Side-chain preferences of a minibinder against a DUF924 domain-containing protein

The target is a DUF924 domain-containing protein, or possibly a single domain of it, with the sequence MSSPRDILNFWFAEGMQTFRAAWFKRDDAFDAEIRQHFGNLVVPAREGALDAWAETPEGALALLLLLDQFPRNLFRGSPEAFASDAHARQVARRAVLERRHDLAMGTVARSFFYLPFEHGEAMEDQNLSVALFEGLRDDAASRAPGGTIDYAWRHWLVIHRFGRFPHRNKVLGRTDTPDETLYLARPDAGF

The site is largely helical and presents aromatic, aliphatic and charged side chains. A 65-residue minibinder meets it mainly through β-strands, and starts from the sequence MIIDVERDGDNTVTIRLRDDDTGDLHVFTFYWDGNTLHIYVVVTSDDDDDDDDVVETHQTFRRRR

The predicted pose of the binder on its target:
Amino acid sequence: MSSPRDILNFWFAEGMQTFRAAWFKRDDAFDAEIRQHFGNLVVPAREGALDAWAETPEGALALLLLLDQFPRNLFRGSPEAFASDAHARQVARRAVLERRHDLAMGTVARSFFYLPFEHGEAMEDQNLSVALFEGLRDDAASRAPGGTIDYAWRHWLVIHRFGRFPHRNKVLGRTDTPDETLYLARPDAGF
Amino acid sequence: MIIDVERDGDNTVTIRLRDDDTGDLHVFTFYWDGNTLHIYVVVTSDDDDDDDDVVETHQTFRRRR
């Protein structure tokens, strides 16, 4: 059975503080590896069977990848990509705000504790997201244009304006408002 | 767009952000008080010359242990 260490060794194969393009750009080979090695954990994680992993910083990070990241790789174009987002936010709230497991990590790995909040469609979660990402501002890459802080504020602005992510509307069967249609025509829509 | 970032000690950050679509000014204060994160947001609406609407919200996230 795969462990938290196996997930972290895979996701951070190039080092815990090394960015990997496959995290945020579609990569079919990367997705296939996730399915092959960890696909059997995604539904158990969604159902709460792995919540005990969150007792340690490494276990919490691995669980958050299973809840918030892997579904996006495995279920592209499906509502299932988002199905465990609320659970991921619950795990992240405890891990970050109650336990400070995020502080055991360097900047790159730490950001994956905060991404569940960035993915939320509630302003409370978005406020929390930008507050936490702003804690990374000492890192030059994080505060640069196109860095993680910049992307956190971009998400905040979208939820502030629309109350939801318009780029999810098609996948979720939601009808665009006229303002969302204009937004979605922009080259930077959907991040 | 972010207009200004200001730090006060190790535990407080103030962000001033203008919403380019509405012209609203958002002032965020993020403050850790030990195990409690405080988020203050003050929004100033500048839609007419006589009345700037001010909306304030305060969220707290407290460590339970």

In the starting complex, the binder's first three strands gather around target Trp153 and Trp156, its fourth and fifth lie against the helix bearing Glu124 and Asn127, and its tail reaches Glu98. All structures and changes in binding described here are computed, not measured. Each candidate carries one substitution and is compared with the incumbent, the best design so far.

The first candidate changes isoleucine 15 to valine, on the second strand, where the isoleucine packs against target Glu134 and Trp153. For binding to the target, the substitution is predicted to be beneficial, and this candidate becomes the incumbent. Valine keeps both contacts, and binder Asp19 now meets target Leu157. Shedding a methyl group may let the strand settle closer while preserving a nonpolar surface against the tryptophan.

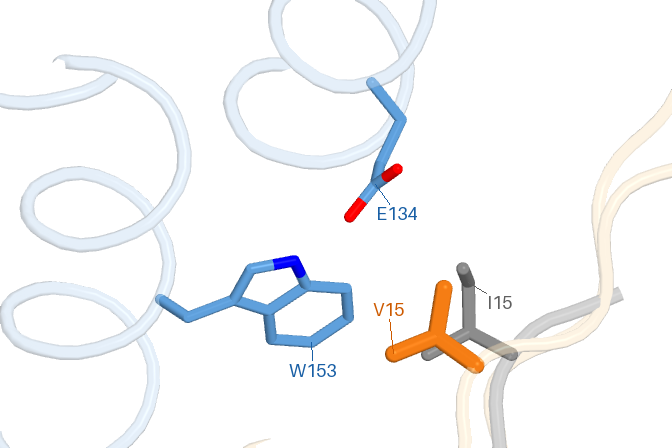
Isoleucine 15 to valine beside target Glu134 and Trp153, with the old side chain in gray, the new one in orange and target residues in blue. Only one of the repeated predictions is pictured each time, with dashes for its possible hydrogen bonds; the text follows the consensus of the predictions, so the two can differ.

In the binder's tail, arginine 64 rests against target Glu98. Carrying arginine 64 to methionine, the binder is expected to bind like the incumbent, so arginine stays. Methionine lies against the same glutamate, suggesting that a long, flexible chain serves here with or without a charge.

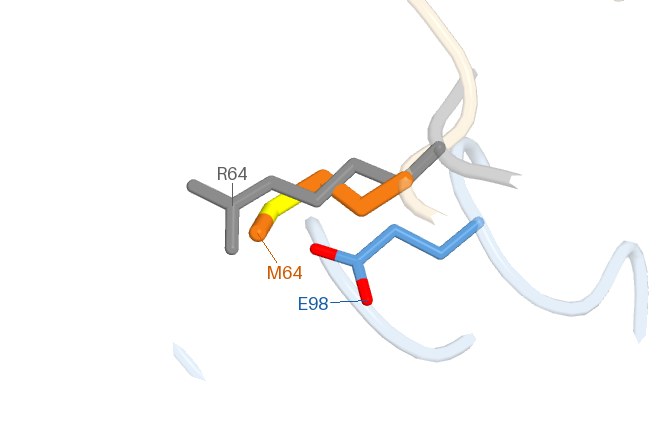
Arginine 64 to methionine, with target Glu98.

Arginine 7 to serine alters a first-strand residue that forms a salt bridge with target Asp138. Predicted binding stays put, and the incumbent stands. Serine makes no lasting contact with the target, so the bridge appears dispensable, as ion pairs often are when water competes for both partners.

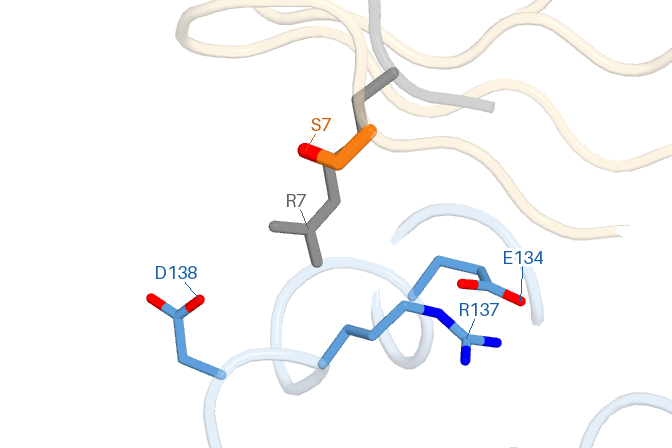
Arginine 7 to serine, with target Glu134, Arg137 and Asp138.

The next candidate changes valine 15 to histidine, at the point of contact with target Glu134 and Trp153. Against the incumbent, its modelled binding is weaker, and valine is retained. Histidine hydrogen-bonds to both residues and still touches the tryptophan, but these bonds probably fail to repay the cost of accommodating a larger, polar ring.

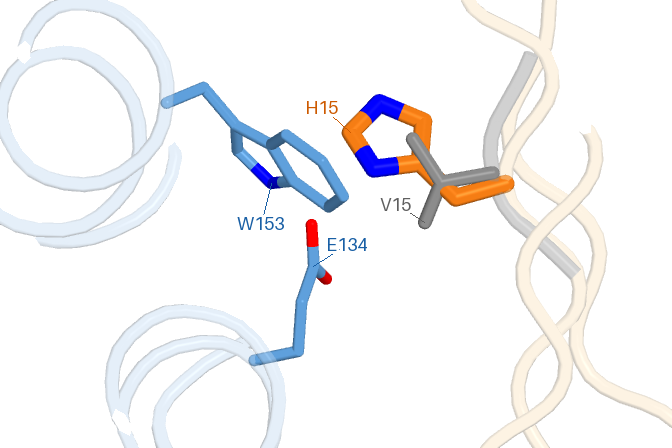
Valine 15 to histidine, with target Glu134 and Trp153.

On the fifth strand, glutamine 59 lies against target Glu124 and Asn127 and hydrogen-bonds to the latter. The glutamine 59 to leucine variant is predicted to engage the target less strongly than the incumbent does, and is set aside. Leucine touches only Glu124, and binder His26 also loses its hydrogen bond to target His160. The likely difficulty is that a hydrocarbon side chain cannot pair with the amide of Asn127.

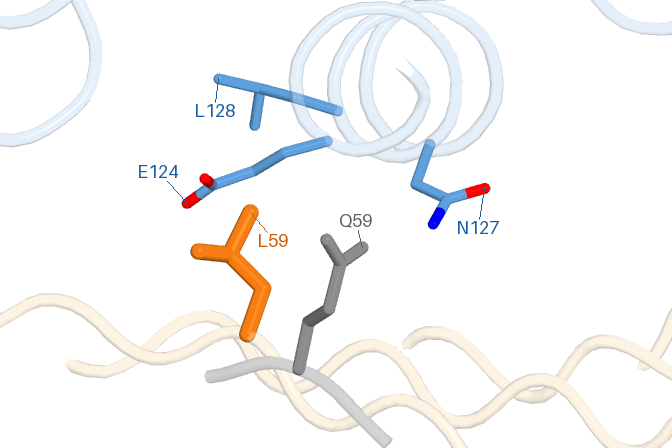
Glutamine 59 to leucine, with target Glu124, Asn127 and Leu128.

Phenylalanine 28 to valine replaces a third-strand ring that touches target Asn127, Val130, Ala131, Trp153 and Trp156. Computed binding is far better than that of the incumbent, which this candidate replaces. Valine touches only the tryptophans, but contacts appear elsewhere: binder Asp21 meets target Arg186, His26 meets Leu157, and Arg64 forms a backbone-to-backbone hydrogen bond with Leu97, although Arg63 leaves Glu98. The bulky ring may have been keeping the rest of the binder from seating well.

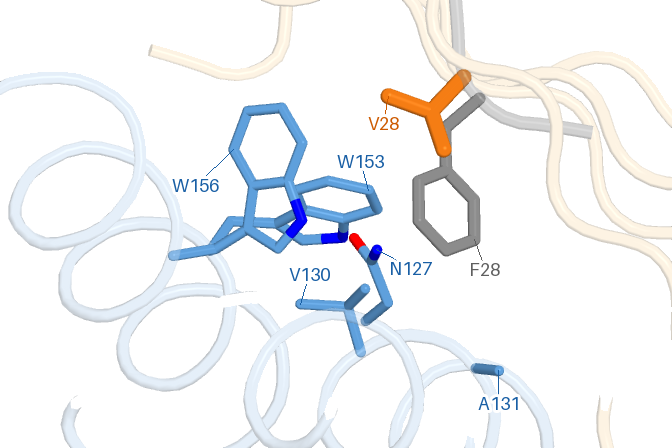
Phenylalanine 28 to valine, with target Asn127, Val130, Ala131, Trp153 and Trp156.

Glutamine 59 to threonine returns to the residue that touches target Glu124 and hydrogen-bonds to Asn127. The substitution is predicted to be neutral for binding, and glutamine remains. Threonine keeps a hydrogen bond to Asn127 but gives up Glu124, while binder Val15 loses touch with target Glu134. Taken with the leucine result, this suggests that a polar partner for Asn127 matters more than side-chain length.

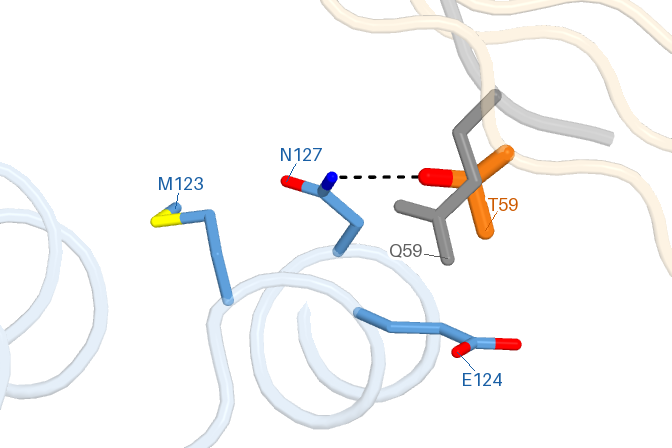
Glutamine 59 to threonine, with target Met123, Glu124 and Asn127.

Arginine 18, on the second strand, only grazes target Leu157. With arginine 18 to phenylalanine, the binder is modelled as binding about as well as the incumbent, and the substitution is not kept. The ring finds no steady partner, while binder Leu17 gains contact with target Trp156 and Asp21 loses Arg186. Added hydrophobic surface presumably offers little where it does not meet the target.

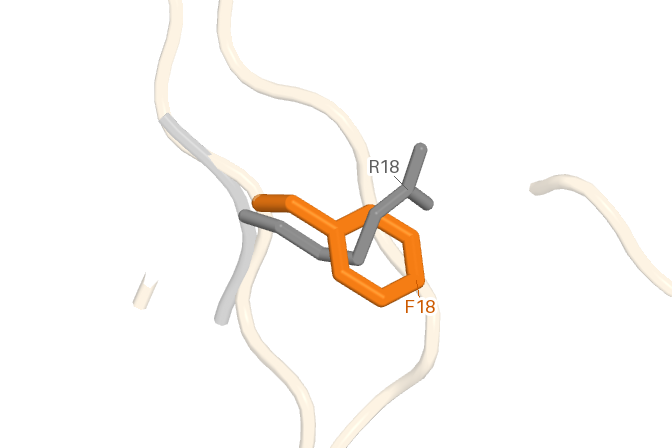
Close-up of arginine 18 to phenylalanine, with no target residue near enough to be drawn.

Another candidate changes valine 28 to methionine, where the valine sits against target Trp153 and Trp156. Predicted binding falls sharply, so valine stays. Methionine keeps the tryptophans and reaches Asn127 and Val130, much as phenylalanine did. Binder Ile39 and Phe61 gain contacts with target Ala131 and Leu97, respectively, but Thr22 leaves Arg161, and the backbone bond between Arg64 and Leu97 disappears. Extra bulk again seems to alter how the whole binder sits.

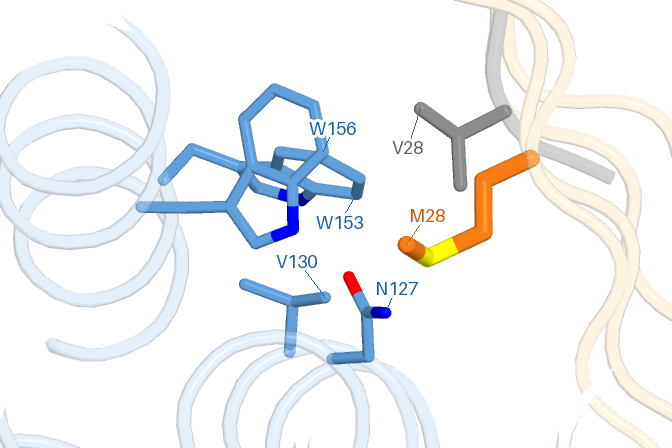
Valine 28 to methionine, with target Asn127, Val130, Trp153 and Trp156.

Valine 15 to asparagine places an amide where valine touches target Glu134 and Trp153. Beside the incumbent, this candidate is a weaker predicted binder and is dropped. Asparagine hydrogen-bonds to Glu134 and remains against Trp153, while binder Phe30 loses contact with target Val130. Because asparagine is close to valine in size, polarity is the likelier liability, in agreement with the histidine result.

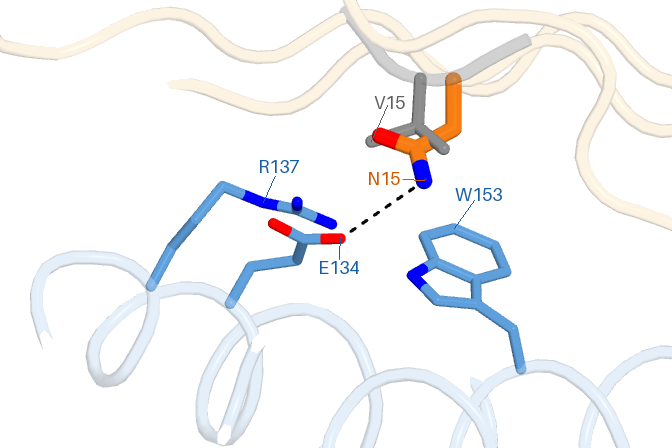
Valine 15 to asparagine, with target Glu134, Arg137 and Trp153.

Valine 28 to isoleucine adds one carbon to the side chain lying against target Trp153 and Trp156. This variant is expected to engage the target far less strongly than the incumbent does, and valine is kept. Isoleucine touches the same tryptophans, so the contacts do not explain the loss. A tight limit on space is plausible, since phenylalanine, methionine and isoleucine are all larger than valine and all fare much worse.

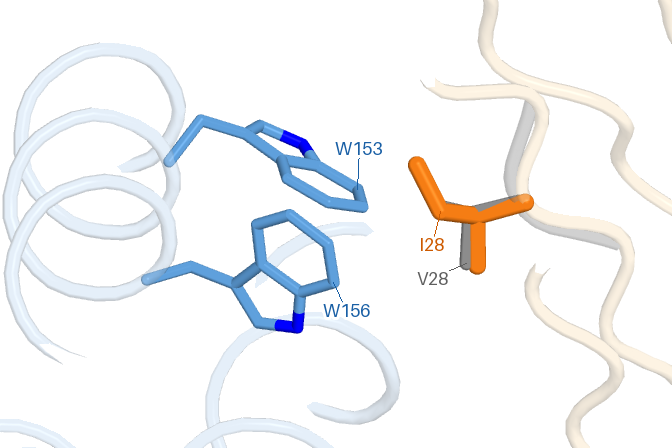
Valine 28 to isoleucine, with target Trp153 and Trp156.

In the tail, arginine 63 packs against target Leu97 and Arg100, bringing two positive charges close together. After arginine 63 to alanine, computed binding is better than that of the incumbent, and the substitution is carried forward. Alanine keeps the Leu97 contact and binder Arg64 now lies against Arg100, although Asp21 no longer packs on target Arg186, nor Gln59 on Asn127. Relief of charge repulsion is the likely benefit, though the smaller size may also help.

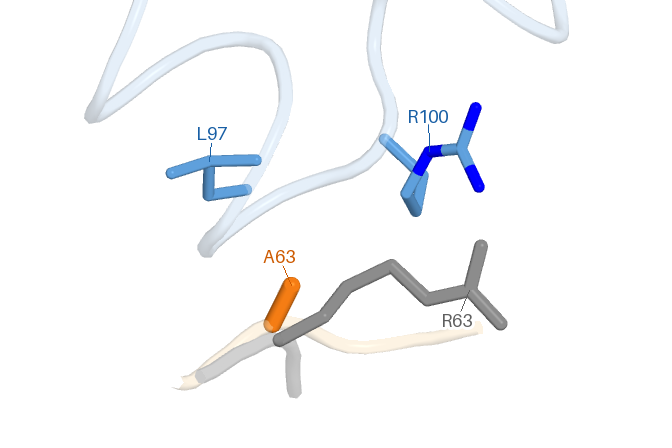
Arginine 63 to alanine, with target Leu97 and Arg100.

Isoleucine 39 to valine shortens a fourth-strand side chain that touches target Asn127. Its predicted effect on binding is neutral, leaving the incumbent in place. Valine maintains the contact, while binder Met1 meets target Arg154 and Phe61 meets Asn127. Unlike position 28, this position apparently accepts either branched residue.

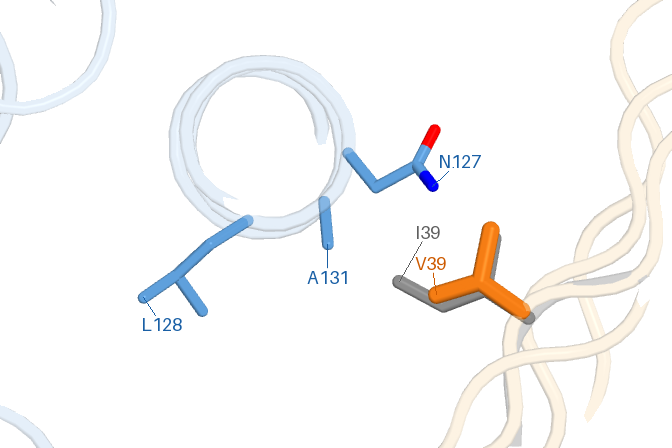
Isoleucine 39 to valine, with target Asn127, Leu128 and Ala131.

Aspartate 4, on the first strand, has no persistent contact with the target. Carrying aspartate 4 to serine, the binder is predicted to bind like the incumbent, and aspartate is retained. Serine also stays clear of the target, which probably explains why removing the charge matters so little.

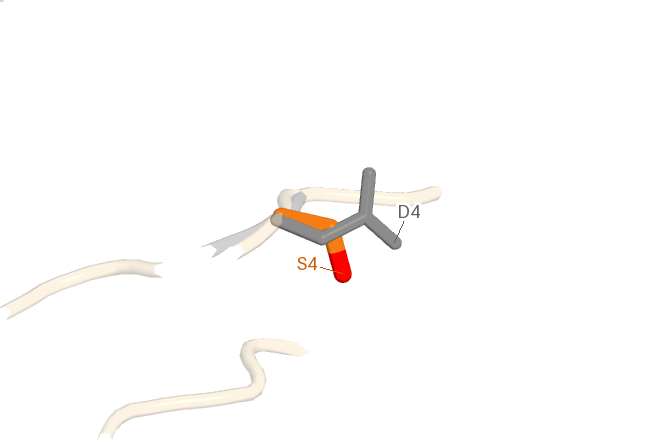
Close-up of aspartate 4 to serine, with no target residue near enough to be drawn.

Valine 13 to arginine alters a second-strand residue that likewise makes no steady contact. Modelled binding stays about level, and the incumbent is unchanged. Arginine reaches target Glu134, packing against it, forming a salt bridge and hydrogen-bonding to its backbone, but it also approaches the positively charged Arg137. Attraction and repulsion may roughly cancel.

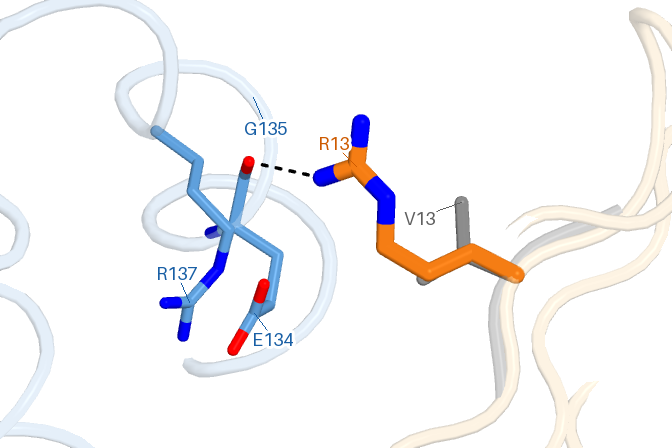
Valine 13 to arginine, with target Glu134, Gly135 and Arg137.

The best design overall combines isoleucine 15 to valine, phenylalanine 28 to valine and arginine 63 to alanine. It is predicted to bind far better than the starting design, with a confidently modelled interface, and has the sequence MIIDVERDGDNTVTVRLRDDDTGDLHVVTFYWDGNTLHIYVVVTSDDDDDDDDVVETHQTFRARR

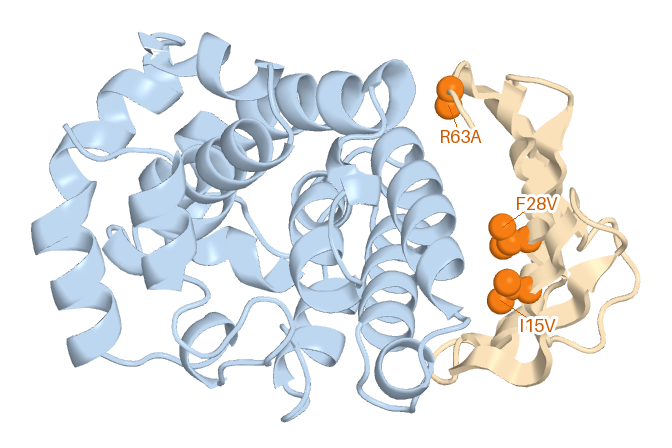
The whole final complex, with the target in pale blue, the binder in pale orange and the side chains that differ from the start as orange spheres.

Against this target, the predictions favor compact, nonpolar side chains facing Trp153 and Trp156. Valine is the preferred residue among those tried at binder position 28, where even slightly more bulk is costly, and at position 15, where polar replacements do worse despite their hydrogen bonds. Binder Ile2, Leu17, His26, Phe30 and Val41 complete the packing around the tryptophans, although their individual contributions are untested.

Beyond this patch, the predictions favor a side chain at position 59 that can hydrogen-bond to target Asn127, such as glutamine or threonine, and a small, uncharged one at position 63, beside target Leu97 and Arg100. Positions 4, 7, 13, 18, 39 and 64 tolerate the substitutions tried. The features to avoid are excess bulk or polarity against the tryptophans, the loss of a polar partner for Asn127, and a positive charge at position 63 crowding Arg100.